# Editing a minibinder against ribose 5-phosphate isomerase B

Our target is ribose 5-phosphate isomerase B from an Elusimicrobiota bacterium.

Target sequence: MRKASSIIAIGSDHAGWALKNTLLRFLSRRGFRVLNFGCDNDQTRVDYPDYAKSVALAVHRKKADMGVLCCGTGIGMSIAANKIPGIRAAVVWNQRSATLAKEHNAANILCLSGRLLSIPQAKRSLLAFLSAEVSTEPRHKKRIKKIAALERNHQ

Starting binder: MNFEDDGDFLFDEEEQLEDVADEMILVMSQNKEQYKNLMDFKDGKLTDEELKEKAAAYFFENPEKLPSSMLKLFKKYLPEILDLFIKFLKIAFQ

This is the structural model for those sequences.
Amino acid sequence: MRKASSIIAIGSDHAGWALKNTLLRFLSRRGFRVLNFGCDNDQTRVDYPDYAKSVALAVHRKKADMGVLCCGTGIGMSIAANKIPGIRAAVVWNQRSATLAKEHNAANILCLSGRLLSIPQAKRSLLAFLSAEVSTEPRHKKRIKKIAALERNHQ
Amino acid sequence: MNFEDDGDFLFDEEEQLEDVADEMILVMSQNKEQYKNLMDFKDGKLTDEELKEKAAAYFFENPEKLPSSMLKLFKKYLPEILDLFIKFLKIAFQ
Repeated sequence: MRKASSIIAIGSDHAGWALKNTLLRFLSRRGFRVLNFGCDNDQTRVDYPDYAKSVALAVHRKKADMGVLCCGTGIGMSIAANKIPGIRAAVVWNQRSATLAKEHNAANILCLSGRLLSIPQAKRSLLAFLSAEVSTEPRHKKRIKKIAALERNHQ
Repeated sequence: MNFEDDGDFLFDEEEQLEDVADEMILVMSQNKEQYKNLMDFKDGKLTDEELKEKAAAYFFENPEKLPSSMLKLFKKYLPEILDLFIKFLKIAFQ
């Protein structure tokens, strides 16, 4: 069974809002349920870590199966999201990096640059991430467990 | 180096025109003056036609801001792309 009915949390800062809106429409057309955490036409001012937190908490609490964060480079969003336990946010820039983020790193949040990616590049990266499956190879499983252990050891 | 040159389309021609409209919004959102134009439109300070004129002028003056495949479609299907551009902005600002 395809996971097209999966729940995806999406968010952005002001630099990524255009990309976010494009991807929201794109995912909705493909049958995904998309939870939009902003930033939108709301005049309330918030900083990018607030949007990263909202998406990451939705994934952490299993309200969404995965997340998408859009900003200028994606770097700040990934740093902020990765502070939430259980979150593996990855900045990707093409189909291959998106596939590897899922397969090797079990990424559950995809961070995309509105500044560095064209719309087709972002769509291709997102589709590659959605299509990829987490690797069953022991070396990748071991490394993911070590990442998780860092969270427990440094509370 | 221009990462935007990997502008190959994923889908049919209709979606290709939509991608151009979305790319225009994305590019304008990254430029201070053009971002102000988008917000002025959101705030009702610009009409549909006023924003279309500003957007068209911007990309004619700055053709390198669109991947060459998109620029080709932009020039060929300008009225249709500008209609989609406005449509998508209205959806975004709802």

Every structure and every shift in binding here is a computed prediction, with no measurement to confirm it.

## Round 1: K42R+L89A

We begin with K42R+L89A, which underperforms the starting design badly in silico. In that parent, binder K42 rests against target N41, and L89 grazes target W17. The variant cannot be placed reliably on the target, so we have no new contacts to inspect and cannot divide the blame.

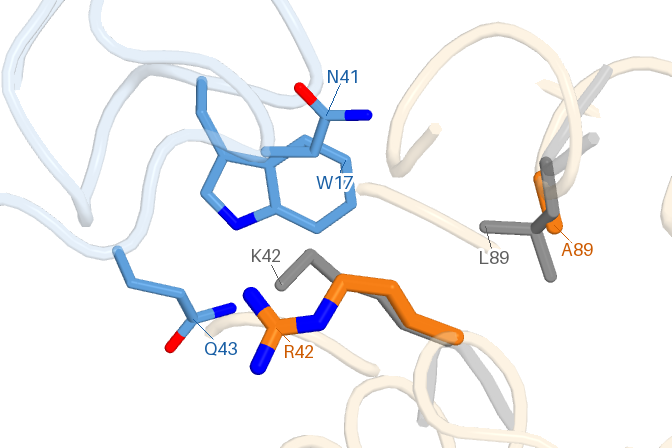
K42R+L89A overlaid on the parent's pose near target W17, N41 and Q43, with old side chains gray, new ones orange and target residues blue. Only one of the repeated predictions is pictured each time, with dashes for its possible hydrogen bonds; the discussion ignores those that don't recur across predictions.

## Round 2: E15Q+F88E

E15Q+F88E is predicted to be severely damaging. In the parent, E15 forms a salt bridge with target K123, and F88 lies against target R25. We remove a charge and an aromatic surface together, and either might matter, but no trustworthy pose emerges to tell us.

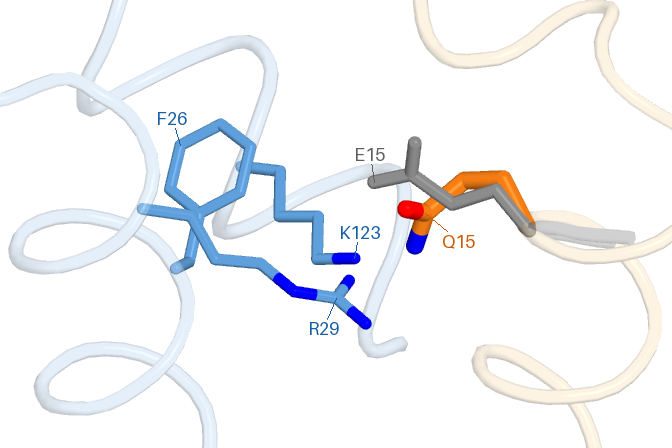
E15Q overlaid on the parent's pose, with target F26, R29 and K123.

## Round 3: Y35W

With Y35W, in the binder's second helix, predicted binding is stronger. The tyrosine makes no lasting contact, whereas the tryptophan packs against target W17, as binder A92 now does too. The larger ring system plausibly reaches an aromatic surface that tyrosine misses. This becomes our parent.

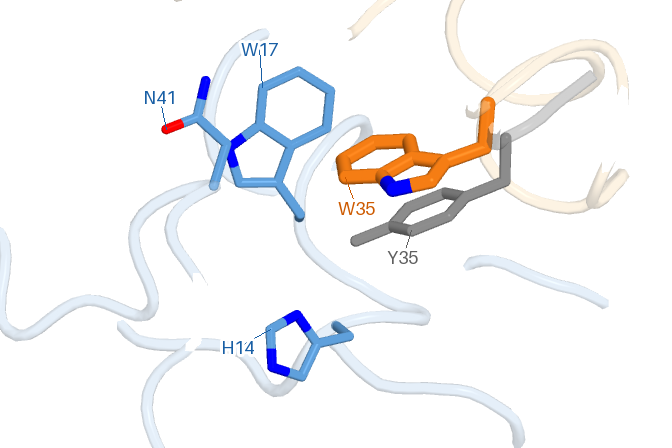
Y35W with target H14, W17 and N41.

## Round 4: E23Q+W35Y

E23Q+W35Y comes out level in the prediction. Q23 does what the glutamate does, touching target S118 and I119 and hydrogen bonding to the I119 backbone. Y35 trades target W17 for packing and hydrogen bonds with H14 and N41, while binder L38 replaces A92 against W17. These exchanges may balance out. We keep the parent.

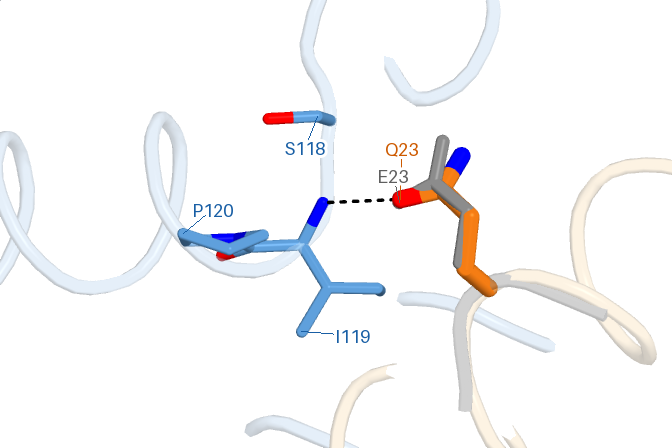
E23Q with target S118, I119 and P120.

## Round 5: M39R+I91E

M39R+I91E outperforms the parent in silico. Binder position 39 gives up a faint touch on target N41, and K42 loses its contact there too. In the fifth helix, position 91 goes from packing against target R25 to forming a salt bridge with it. That charge pairing is a plausible explanation, though neither edit is tested alone. Both carry forward.

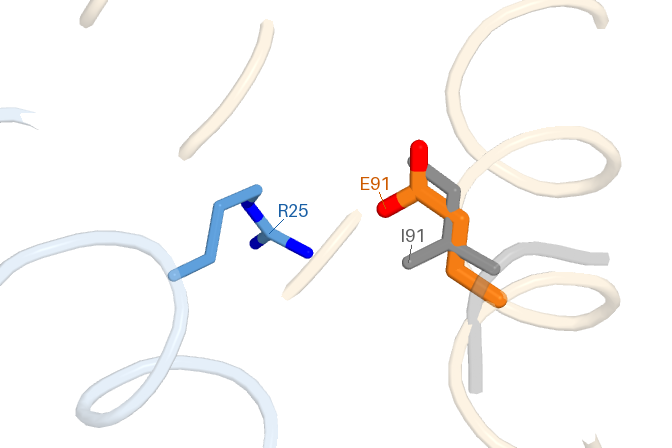
I91E with target R25.

## Round 6: S29L

For S29L, the predicted effect is strongly negative. The small serine, in the binder's first helix, sits against target W17. With leucine, the model finds no dependable pose. We can infer that there may be too little room here for a bulky side chain.

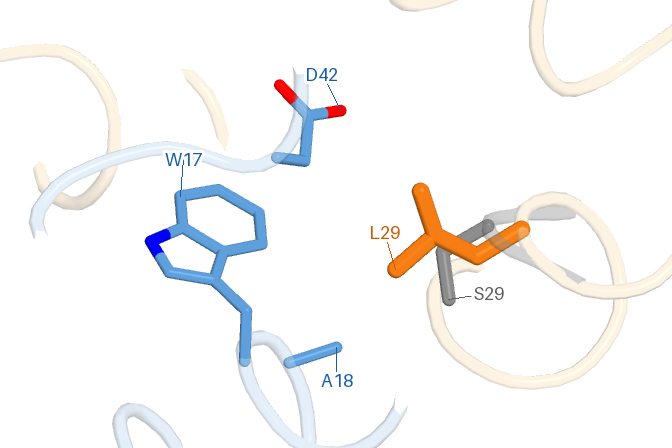
S29L with target W17, A18 and D42.

## Round 7: W35Y+D40A

W35Y+D40A comes out behind in the prediction. The parent's W35 packs against target W17 and N41, but tyrosine settles against H14 instead. Binder position 40 makes no stable contact either way. Elsewhere, binder Q30 gains a hydrogen bond to the target's A15 backbone, and F11 leaves target K123. The lost tryptophan packing may be the cost.

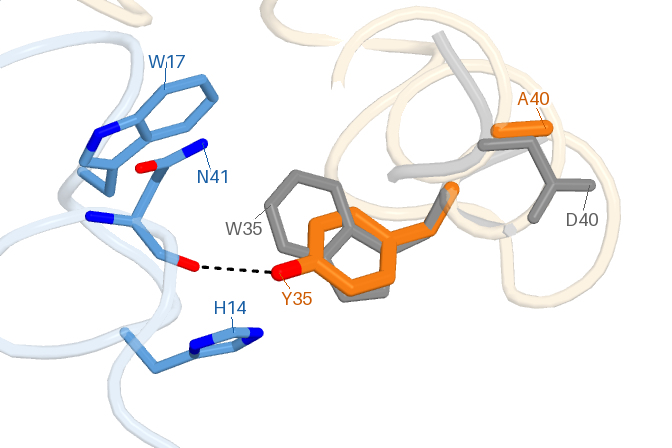
W35Y+D40A with target H14, W17 and N41.

## Round 8: W35Y

With W35Y alone, predicted binding is weaker. Tyrosine gives up target W17 and N41 and only brushes H14. Binder K42 regains N41, but L10 loses target R124, and F11 loses F26 and K123. So this parent prefers tryptophan. In round 4, on an earlier parent and alongside E23Q, tyrosine makes hydrogen bonds that may compensate.

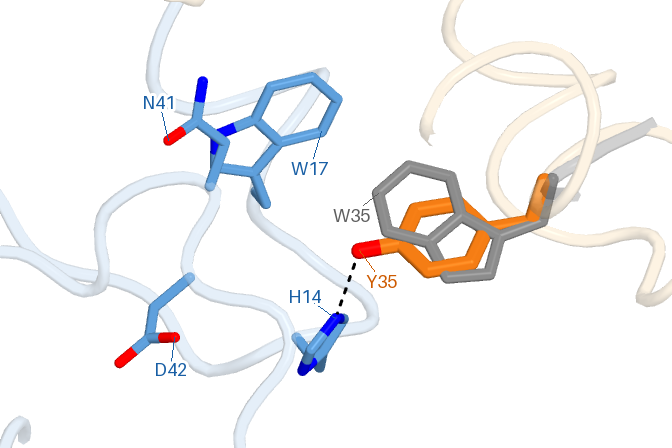
W35Y with target H14, W17, N41 and D42.

## Round 9: D19N+E23Q

D19N+E23Q, both in the first helix, is predicted to be advantageous. N19 stays against target I119 and P120, with a hydrogen bond to K123 replacing the salt bridge. Q23 preserves the glutamate's contacts, while binder F11 loses target F26.

The contacts show no obvious gain. Perhaps neutral amides are cheaper to bury beside I119 than charged carboxylates, but we cannot credit either edit individually. The pair joins the parent.

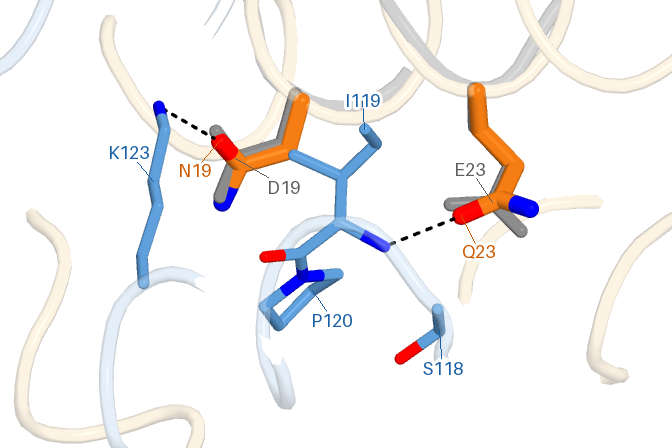
D19N+E23Q with target S118, I119, P120 and K123.

## Round 10: G7A+L10E

G7A+L10E is predicted to be tolerated, with no real gain. In the binder's opening loop, G7 skims target R124 and L10 packs against it. Neither replacement holds a contact, which suggests these interactions are dispensable. The parent stays.

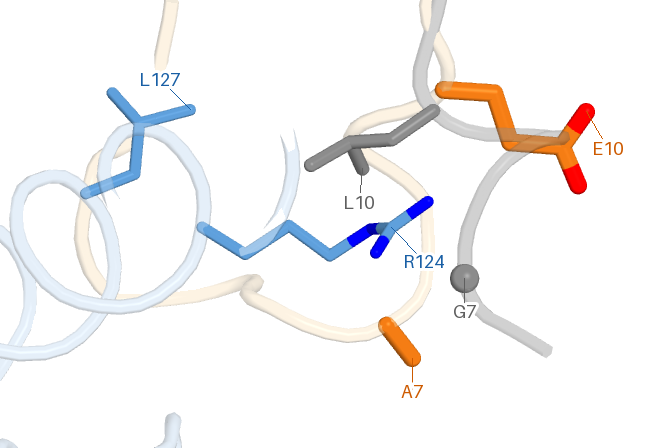
G7A+L10E with target R124 and L127.

## Round 11: G7M+D22N

G7M+D22N falls far behind in the prediction. The parent's G7 only grazes target R124, but D22 hydrogen bonds to target T22, packs against T22 and I119, and forms a salt bridge with R25. Asparagine cannot supply that charge. Yet the variant has no reliable pose, and the added methionine could also be responsible.

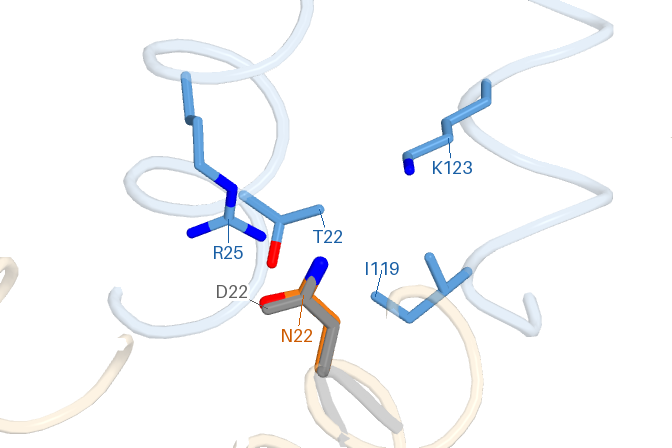
D22N overlaid on the parent's pose, with target T22, R25, I119 and K123.

## Round 12: L10E

For L10E by itself, the predicted effect is neutral. This time the glutamate retains leucine's packing against target R124 and adds a salt bridge, while binder D8 meets target P120. An ion pair on a loop may gain little over contact with water. We leave the edit behind.

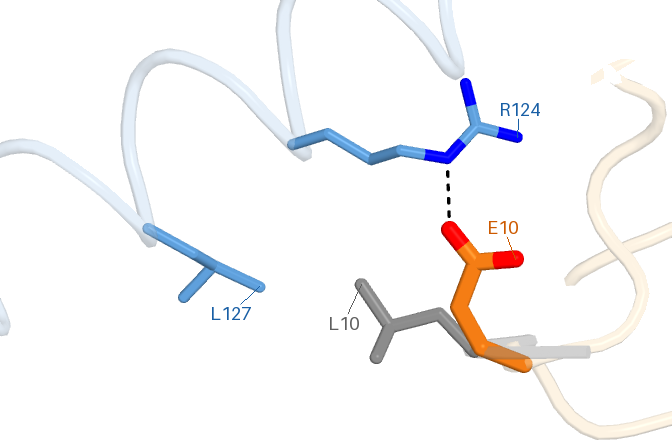
L10E with target R124 and L127.

## Round 13: P67L

P67L leaves predicted binding essentially unchanged. This loop proline has no persistent contact, and leucine just reaches target S118, apparently too lightly to matter. We keep proline.

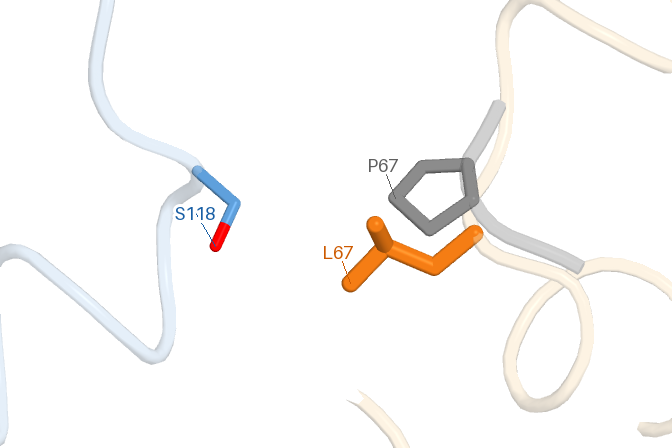
P67L with target S118.

## Round 14: G7A+M70Q

G7A+M70Q performs on a par with the parent in silico. A7 sits more firmly against target R124 than glycine does, while Q70, in the fourth helix, retains only a trace of methionine's packing on target P120. Binder E15 also loses its salt bridge to K123. Small changes may cancel, and we adopt neither edit.

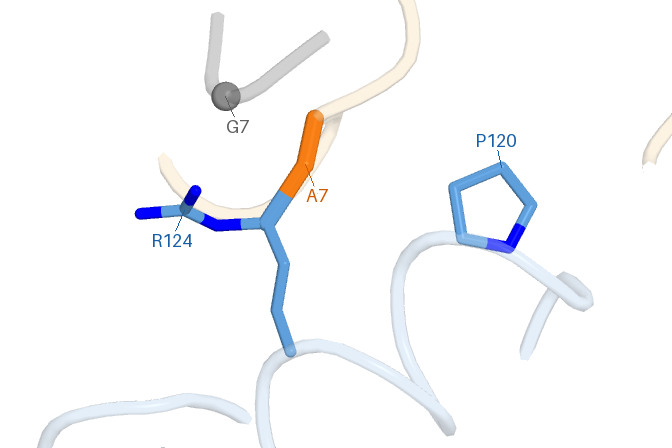
G7A with target P120 and R124.

## Round 15: L26F+F93K

With L26F+F93K, predicted binding is much weaker. Binder L26 nestles against target A18, G114 and I119; phenylalanine keeps A18 and G114 but exchanges I119 for R115. F93 packs against target W17, whereas lysine merely skims target W17, N21, N36 and D40.

Binder D22 gains a salt bridge to K123 as E15 loses its own, S29 leaves W17, and Q30 loses its hydrogen bond to the G114 backbone. Disturbed hydrophobic packing is a likely cause, at either site or both.

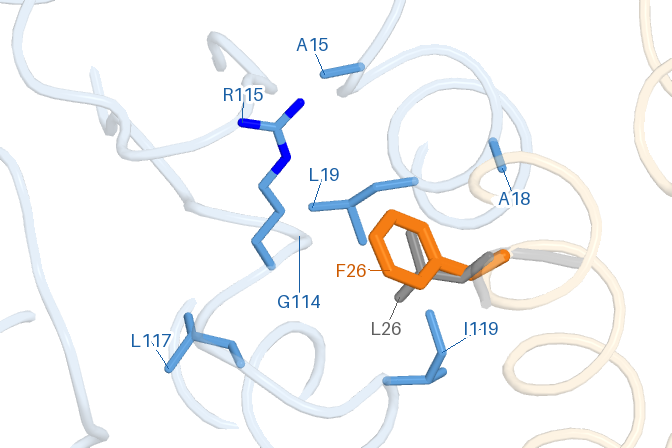
L26F with target A15, A18, L19, G114, R115, L117 and I119.

## Round 16: K87E

K87E is predicted to be tolerated but brings no advantage. Neither side chain engages the target steadily, which probably explains why reversing the charge matters so little. Binder E15 again lets go of target K123 without evident cost. The parent stands.

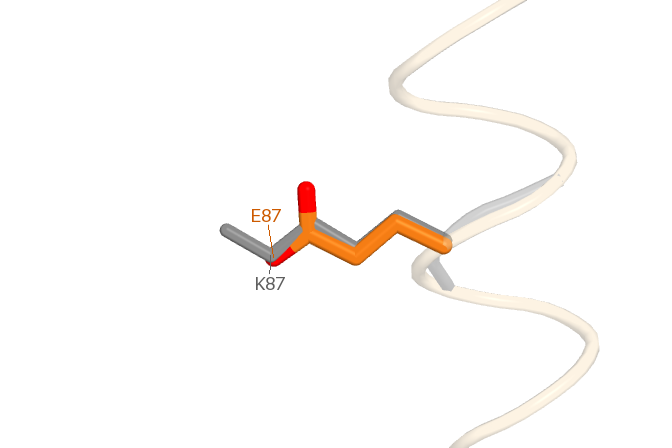
K87E, with no target residue close enough to be drawn.

## What the predictions favor

Our best design is the parent from round 9, carrying D19N+E23Q+Y35W+M39R+I91E. It comes out far ahead of the start in the prediction, with a confidently modelled interface.

Final binder: MNFEDDGDFLFDEEEQLENVADQMILVMSQNKEQWKNLRDFKDGKLTDEELKEKAAAYFFENPEKLPSSMLKLFKKYLPEILDLFIKFLKEAFQ

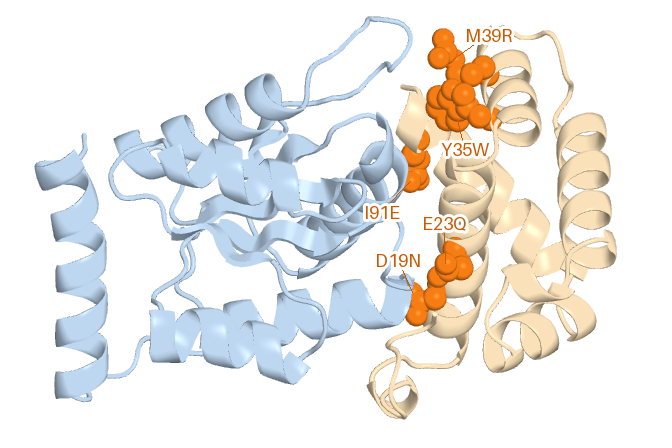
The final complex, with the target pale blue, the binder pale orange and side chains that differ from the start as orange spheres.

Around target W17, the predictions favor tryptophan at binder position 35 and a small residue at 29, with A92 and F93 completing the packing. Along the target stretch from G114 to P120, they favor a design with leucine at 26 and neutral amides at 19 and 23, while Q23 and Q30 hydrogen bond to the backbone.

The target's basic residues are met by binder acids: D22 and E91 at R25, where F88 also packs, and E18 at R29. The E15 bridge to K123 and the contacts from binder positions 7 and 10 to R124 look more negotiable.

Avoid leucine at 29 and, in this background, tyrosine at 35. Be wary of neutralizing D22, enlarging L26, charging F88 or F93, or combining K42R with L89A, remembering that those warnings rest on paired edits.